Designing a minibinder against SdhE

The target is the FAD assembly factor SdhE from Liberibacter: MKKNMNLQCRKIVYRCWRRGTREMDLILGSFVDHFILELSSVELTMLESIIEEDDSNLFKWFTGMEKPPEYLRTPIFKKIYDYYSNNLDRKNMLGSLQ

The starting binder has 89 residues: PSDALVLRTVEQAWRIVEAAGSEAEATREIKRLLLRYNPDANDIDAHSLARVLAELIIDARREGKTAEQLHEGLRKIFQAAMHVVLGDQ

Predicted complex (target, then binder):
Amino acid sequence: MKKNMNLQCRKIVYRCWRRGTREMDLILGSFVDHFILELSSVELTMLESIIEEDDSNLFKWFTGMEKPPEYLRTPIFKKIYDYYSNNLDRKNMLGSLQ
Amino acid sequence: PSDALVLRTVEQAWRIVEAAGSEAEATREIKRLLLRYNPDANDIDAHSLARVLAELIIDARREGKTAEQLHEGLRKIFQAAMHVVLGDQ
């Protein structure tokens, strides 16, 4: 049941908060903290493919410095991108750290 | 599922999108296709994959791509997602 976090979801949340950079922790970790219980198993599987990518590449893609490669241009990638844009831009404008 | 089955499924979903009058109609028909391949598929996952396929195919058609090009561009993702819904069919 989606309201009770299963093992797949717990592993994803753990991996999202255990990135090699603070910025990627914030991008992926805040996303899953907000959305993880709303994602289908299909969406979770697609998310797993994204979190397997290198942090430096993910950072460039999620910040808009580069477009993601075609094999990652999926609705779940866009959902993370949109969430980050709306939340981290607001935090930066309000004078959060950095 | 085999790579050939994944491609065939994408091609069939592509024809559904071509014939549909709306994304919602395409999603319903693609879900029916997936359930024909695996009647025991989880209903929520079948719906989710159908919606993702419809959205991706609509976008690919706007870009002038073929079903084969869409499959090749997202091969790994389609294989993983189809496995969730179709299993080892």
């Amino acid at each position: 049941m989606k309201k009770n976090m299963n093992l797949q979801c717990r592993k994803i949340v753990y991996r999202c908060w255990r990135r090699g950079t603070r910025e990627m922790d914030l991008i992926l970790g805040s996303f899953v903290d907000h959305f993880i219980l709303e994602l289908s198993s299909v969406e979770l599987t697609m998310l797993e493919s994204i979190i397997e990518e290198d942090d430096s590449n993910l950072f460039k893609w999620f910040t808009g410095m580069e477009k993601p490669p075609e094999y990652l241009r999926t609705p779940i990638f866009k959902k993370i991108y949109d969430y980050y844009s709306n939340n981290l831009d607001r935090k930066n404008m309000l004078g959060s750290l950095q | 599922p085999s790579d050939a089955l994944v491609l065939r499924t994408v091609e069939q979903a592509w024809r559904i999108v071509e014939a549909a009058g709306s994304e919602a109609e395409a999603t319903r028909e693609i879900k029916r296709l997936l359930l024909r391949y695996n009647p025991d598929a989880n209903d929520i996952d079948a719906h989710s994959l159908a919606r993702v396929l419809a959205e991706l195919i609509i976008d690919a058609r706007r870009e002038g791509k073929t079903a084969e090009q869409l499959h090749e561009g997202l091969r790994k993702i389609f294989q993983a997602a189809m496995h969730v819904v179709l299993g080892d069919q």

The site is a mostly helical surface. Binder helices 3 and 4 cover the target's nonpolar V42, M46 and P75, with polar contacts to target residues including S40, S41 and E70. All structures and binding outcomes here are computed predictions, not measurements. Each design is compared with the template, meaning the best binder so far.

Q: Would a design with E55→M and L56→S bind more weakly than the starting template, or more strongly?

A: More weakly, by prediction, so the template stays. Both helix 3 residues originally rest against target P75, and the mutant has no reliable placement. Shrinking leucine to a polar serine may uncover the proline ring, but the two mutations cannot be judged separately.

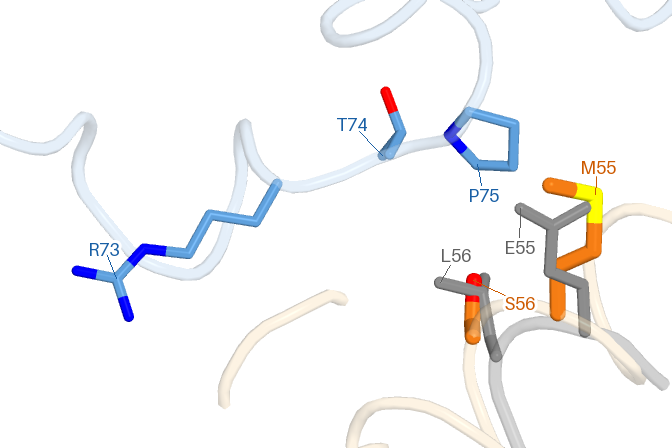
E55→M and L56→S beside target R73, T74 and P75, with old side chains gray, new ones orange and target residues blue. The close-ups each come from a single predicted structure, whose polar contacts are dashed; the text follows the consensus of the predictions, so the two can differ.

Q: Is A80→I an upgrade for binding?

A: No, it is a large predicted downgrade, and we drop it. On helix 4, alanine only grazes target T45. With isoleucine, the complex cannot be modeled with confidence, which suggests too little room for a branched side chain.

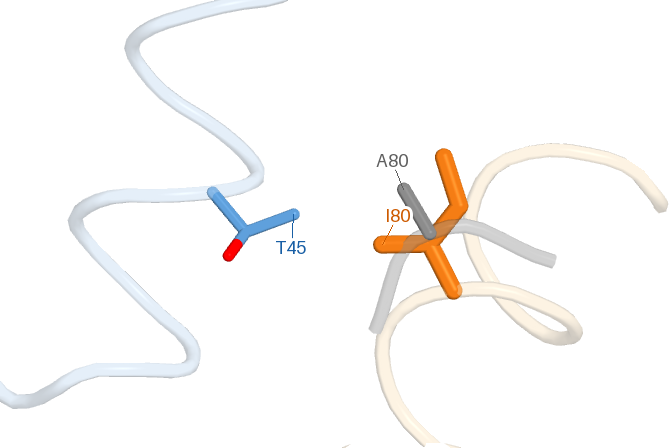
A80→I beside target T45.

Q: Does V52→M make the association less stable?

A: No, computed stability is about the same, and valine stays. Either side chain reaches from helix 3 to target M46 and P75, although the mutant loses the contact between binder L49 and target V42. The longer nonpolar chain seems tolerated but finds no new partner.

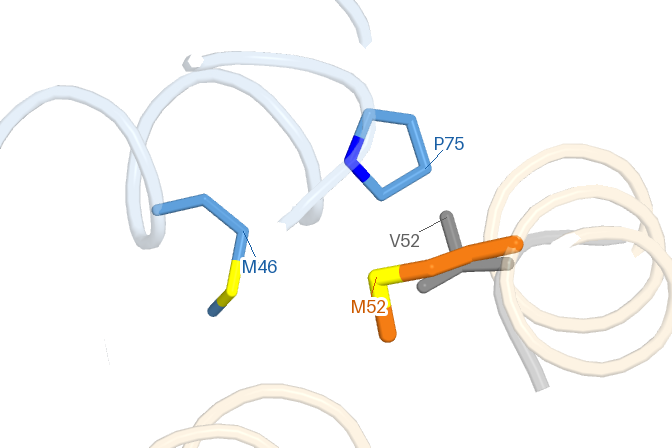
V52→M beside target M46 and P75.

Q: Do E55→W and G73→Y reduce affinity?

A: Yes, predicted affinity falls sharply, and neither is kept. In the template, E55 lies against target P75, while G73 on helix 4 shares a backbone-to-backbone hydrogen bond with target Y71. The mutant finds no dependable binding position. Either large ring might obstruct this close approach.

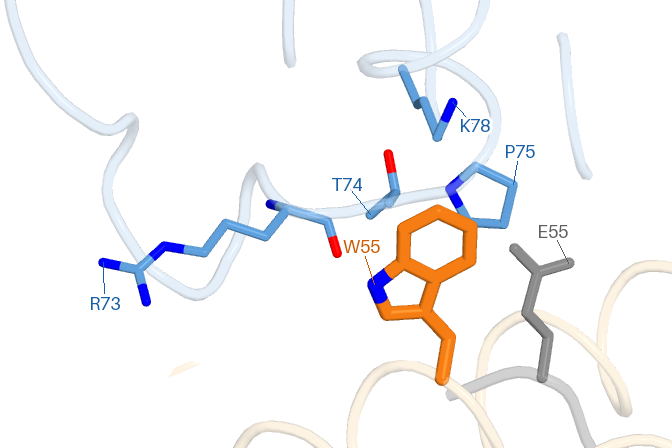
E55→W beside target R73, T74, P75 and K78.

Q: With I44→V, would the binder hold on more firmly?

A: No, its expected grip is about the same, so the template stands. Isoleucine and valine both just brush target S40 from helix 3. Trimming one carbon from such a marginal contact probably costs little.

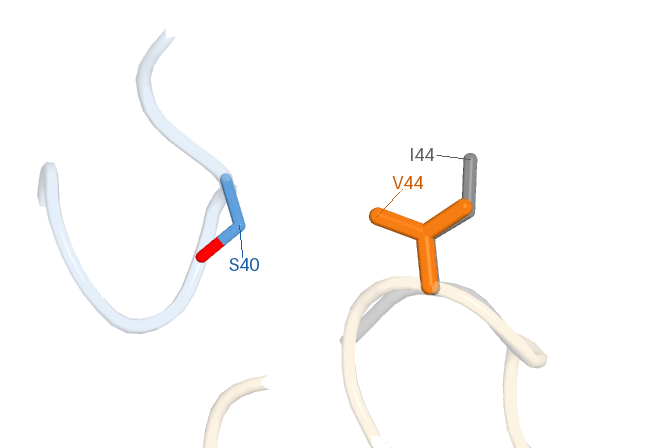
I44→V beside target S40.

Q: Do I44→R and G73→S improve complementarity?

A: Yes, predicted binding improves, and this design becomes the template. Where isoleucine hardly reached target S40, arginine lies against it and hydrogen-bonds to the backbone of target L37 and E38. Its long side chain carries donors well suited to exposed carbonyls near a helix end. Binder position 73 trades its backbone bond with target Y71 for contact with E70. Either mutation, or both, could supply the gain.

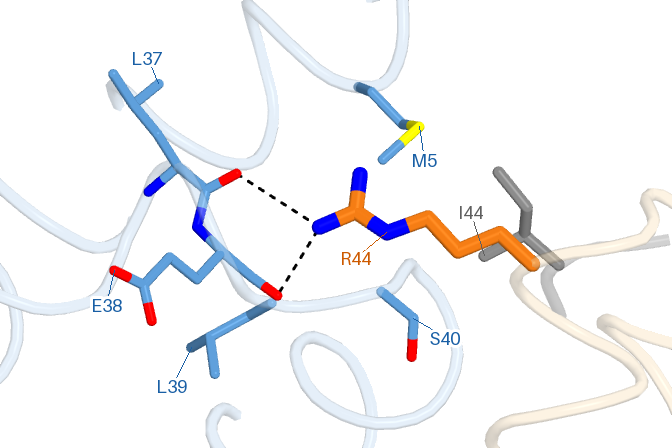
I44→R beside target M5, L37, E38, L39 and S40.

Q: Would adding S48→K and I77→L weaken binding or strengthen it?

A: Weaken it greatly, the prediction says, and both are discarded. Binder S48 on helix 3 hydrogen-bonds to target S40, and I77 on helix 4 sits against target M46. After mutation, the binder's placement is uncertain. Lysine may be too long, though leucine's different branching could also matter.

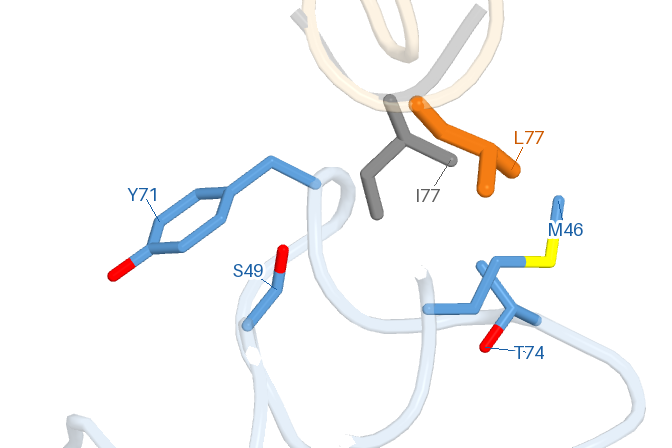
I77→L beside target M46, S49, Y71 and T74, with the variant laid onto the earlier design's pose.

Q: Is S48→R with I77→L an upgrade over the template?

A: No, it is a steep downgrade in modeled binding, so we set it aside. No trustworthy arrangement replaces the contacts with target S40 and M46. Arginine, like lysine, is long and positive, but both designs also carry L77, leaving the cause unresolved.

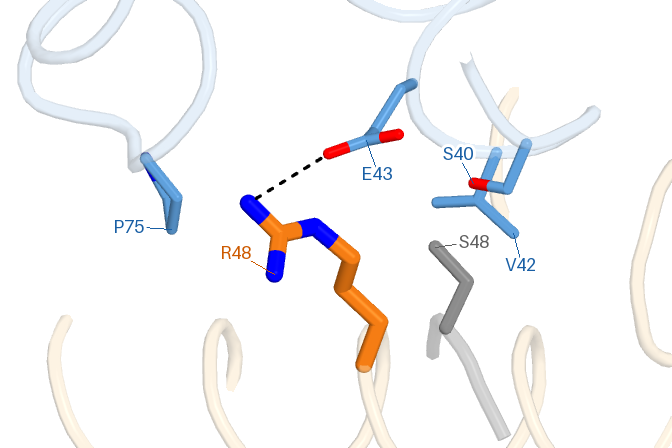
S48→R beside target S40, V42, E43 and P75.

Q: Does S48→L alone make the association less stable?

A: Yes, much less stable by prediction, and serine stays. Leucine's side chain cannot hydrogen-bond to target S40, and no convincing complex emerges. An uncharged replacement at this one position is enough to do harm, which points to serine's small size, its hydroxyl, or both.

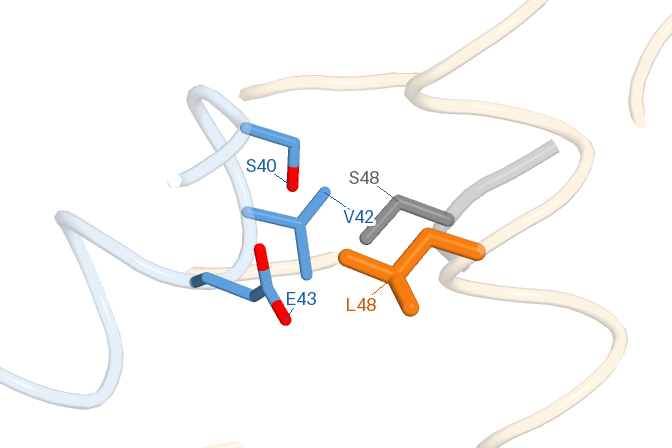
S48→L beside target S40, V42 and E43.

Q: Do R44→E and R75→K reduce affinity?

A: Yes, computed affinity decreases, and the template is unchanged. Glutamate cannot donate arginine's hydrogen bonds to the backbone of target L37 and E38, and it scarcely meets S40. Binder D45 also loses its packing against target S41. Position 75 on helix 4 has no lasting target contact either way, so R44→E is the likelier cause.

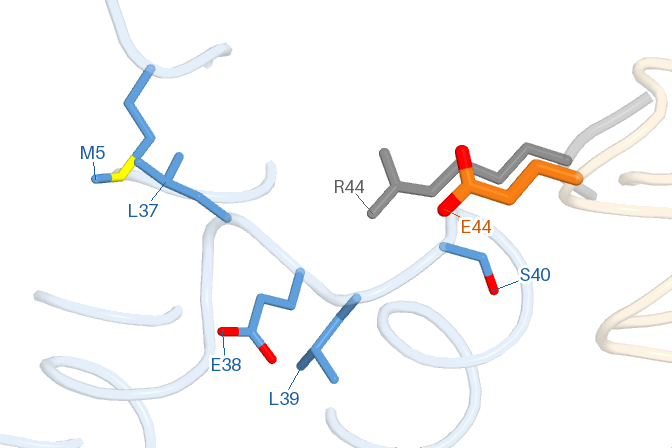
R44→E beside target M5, L37, E38, L39 and S40.

Q: With R44→H, would the binder hold on more firmly?

A: No, it is expected to hold less firmly, so arginine remains. Histidine keeps the contact with target S40 but loses the bonds to the L37 and E38 backbone, presumably for lack of reach. A new contact between binder I77 and target T74 apparently does not compensate. This single mutation supports a contribution from arginine itself.

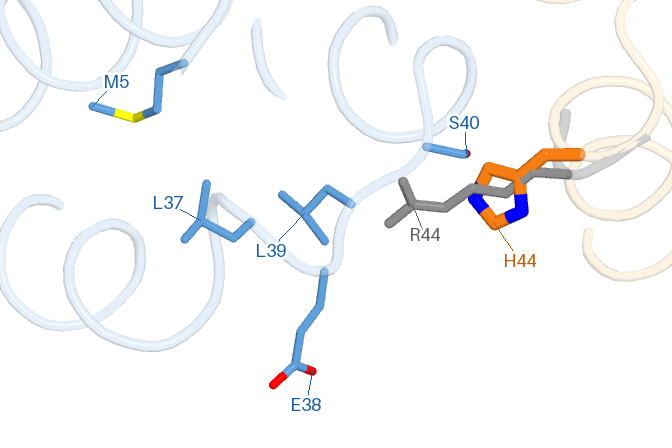
R44→H beside target M5, L37, E38, L39 and S40.

Q: Does L74→Y improve the fit at the interface?

A: Yes, modeled binding improves, and we carry this design forward as the template. From helix 4, leucine touches only target Y71. Tyrosine lies against target E70, Y71 and T74 and hydrogen-bonds to the backbone of E70 and R73. A broad ring with a polar tip seems to suit this stretch, where a helix gives way to a loop.

Elsewhere, binder D45 gains a hydrogen bond to the target V42 backbone, binder S48 settles against V42, and binder S73 hydrogen-bonds to target E70. Binder L56 loses contact with target P75.

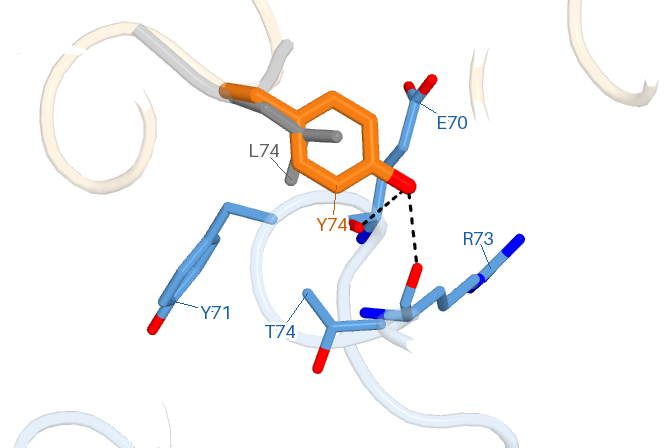
L74→Y beside target E70, Y71, R73 and T74.

Q: Would E72→R with M82→F bind more weakly than the template, or more strongly?

A: Probably neither, as the predictions are roughly equal, and we keep the template. Neither helix 4 position makes a consistent target contact before or after, which may explain why even a charge reversal matters so little.

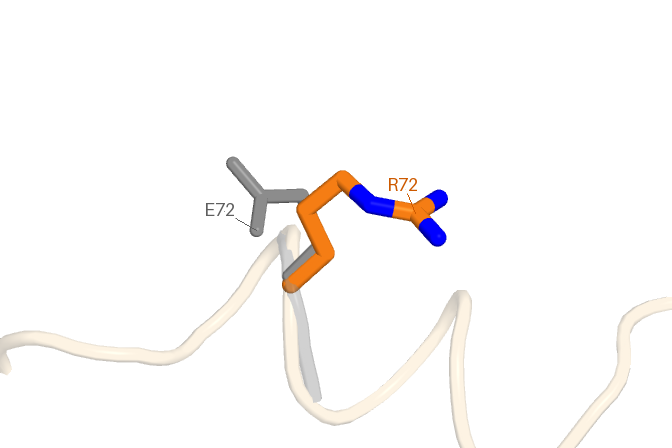
E72→R, with no target residue near enough to draw.

Q: Is S48→Q an upgrade for binding?

A: No, it is a major predicted downgrade and is not kept. Serine hydrogen-bonds to target S40 and nestles against V42, whereas glutamine only skims S40, V42 and E43. Binder L49 and E55 also lose their respective contacts with target V42 and P75. Polarity alone seems insufficient: every replacement tried here is larger than serine and may push helix 3 away.

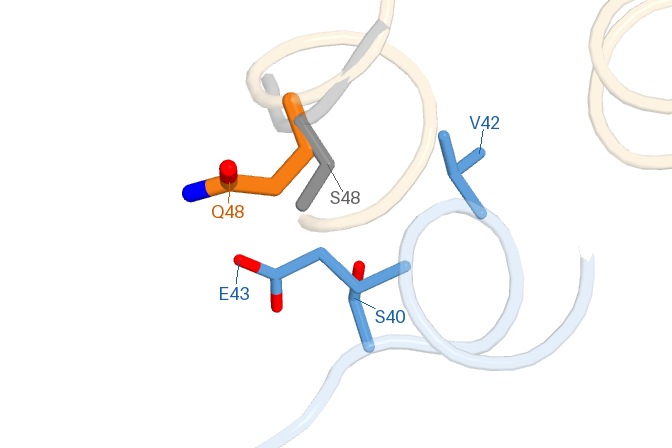
S48→Q beside target S40, V42 and E43.

Q: Do K65→R and Y74→Q make the association less stable?

A: Yes, computed stability drops a great deal, so the template stays. In the binder loop, arginine preserves lysine's salt bridge to target E70. Glutamine retains the bond to the target E70 backbone and contact with Y71, but gives up the R73 bond and packing against E70 and T74. Hydrogen bonds from binder D45 to target V42 and from binder S73 to target E70 also disappear. Losing the ring is the likelier cause, though it is not tested alone.

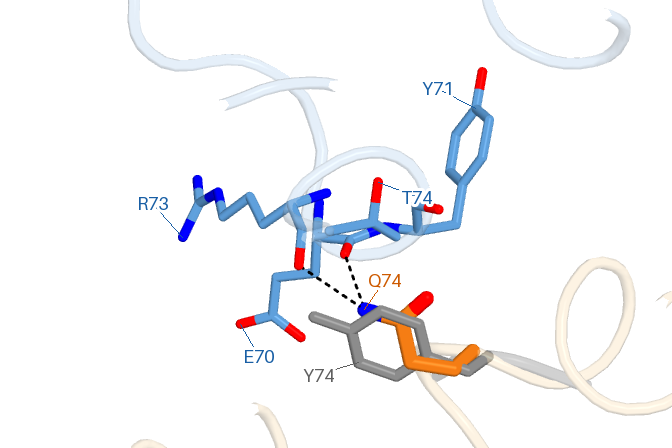
Y74→Q beside target E70, Y71, R73 and T74.

Q: With D45→M, would the binder hold on more firmly?

A: No, its predicted hold is far weaker, and aspartate stays. From helix 3, D45 fits against target S41 and V42 and hydrogen-bonds to their backbone. With methionine, no reliable binding position appears. A carboxylate suits the exposed NH groups at the start of a helix, a role methionine probably cannot fill.

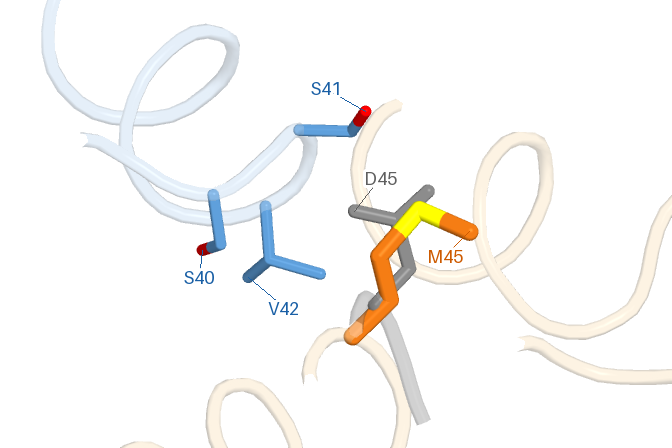
D45→M beside target S40, S41 and V42.

The best design overall carries I44→R, G73→S and L74→Y. It has a confidently modeled interface and is predicted to bind far better than the start.

Its sequence is: PSDALVLRTVEQAWRIVEAAGSEAEATREIKRLLLRYNPDANDRDAHSLARVLAELIIDARREGKTAEQLHESYRKIFQAAMHVVLGDQ

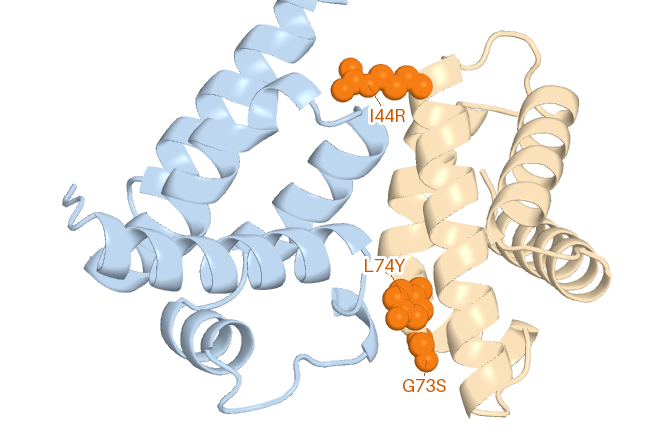
The whole final complex, with the target pale blue, the binder pale orange and the side chains changed by I44→R, G73→S and L74→Y as orange spheres.

So what does this target want? The predictions favor side chains that hydrogen-bond to its backbone in two regions. In one, binder position 44 favors a long donor, with arginine reaching the backbone of target E38 and L39 in the final model. Position 45 favors a short acceptor, aspartate, for target S41 and V42, and nearby position 48 favors a small serine facing target S40. In the other, binder position 74 favors tyrosine, which combines packing with bonds to the backbone of target E70 and R73. Binder S73 and a positive residue at 65 also engage target E70, although binder E63 leaves a like charge close by.

Between these regions, the favored design keeps nonpolar contacts: binder L49 and V84 on target V42, binder V52 on target M46 and P75, and binder I77 on target M46. The predictions argue against larger residues at 48, isoleucine at 80, methionine at 45, and glutamate or histidine at 44. They also disfavor the paired mutations tried at 55 and 56, 55 and 73, and 65 and 74, although the share of each mutation remains uncertain.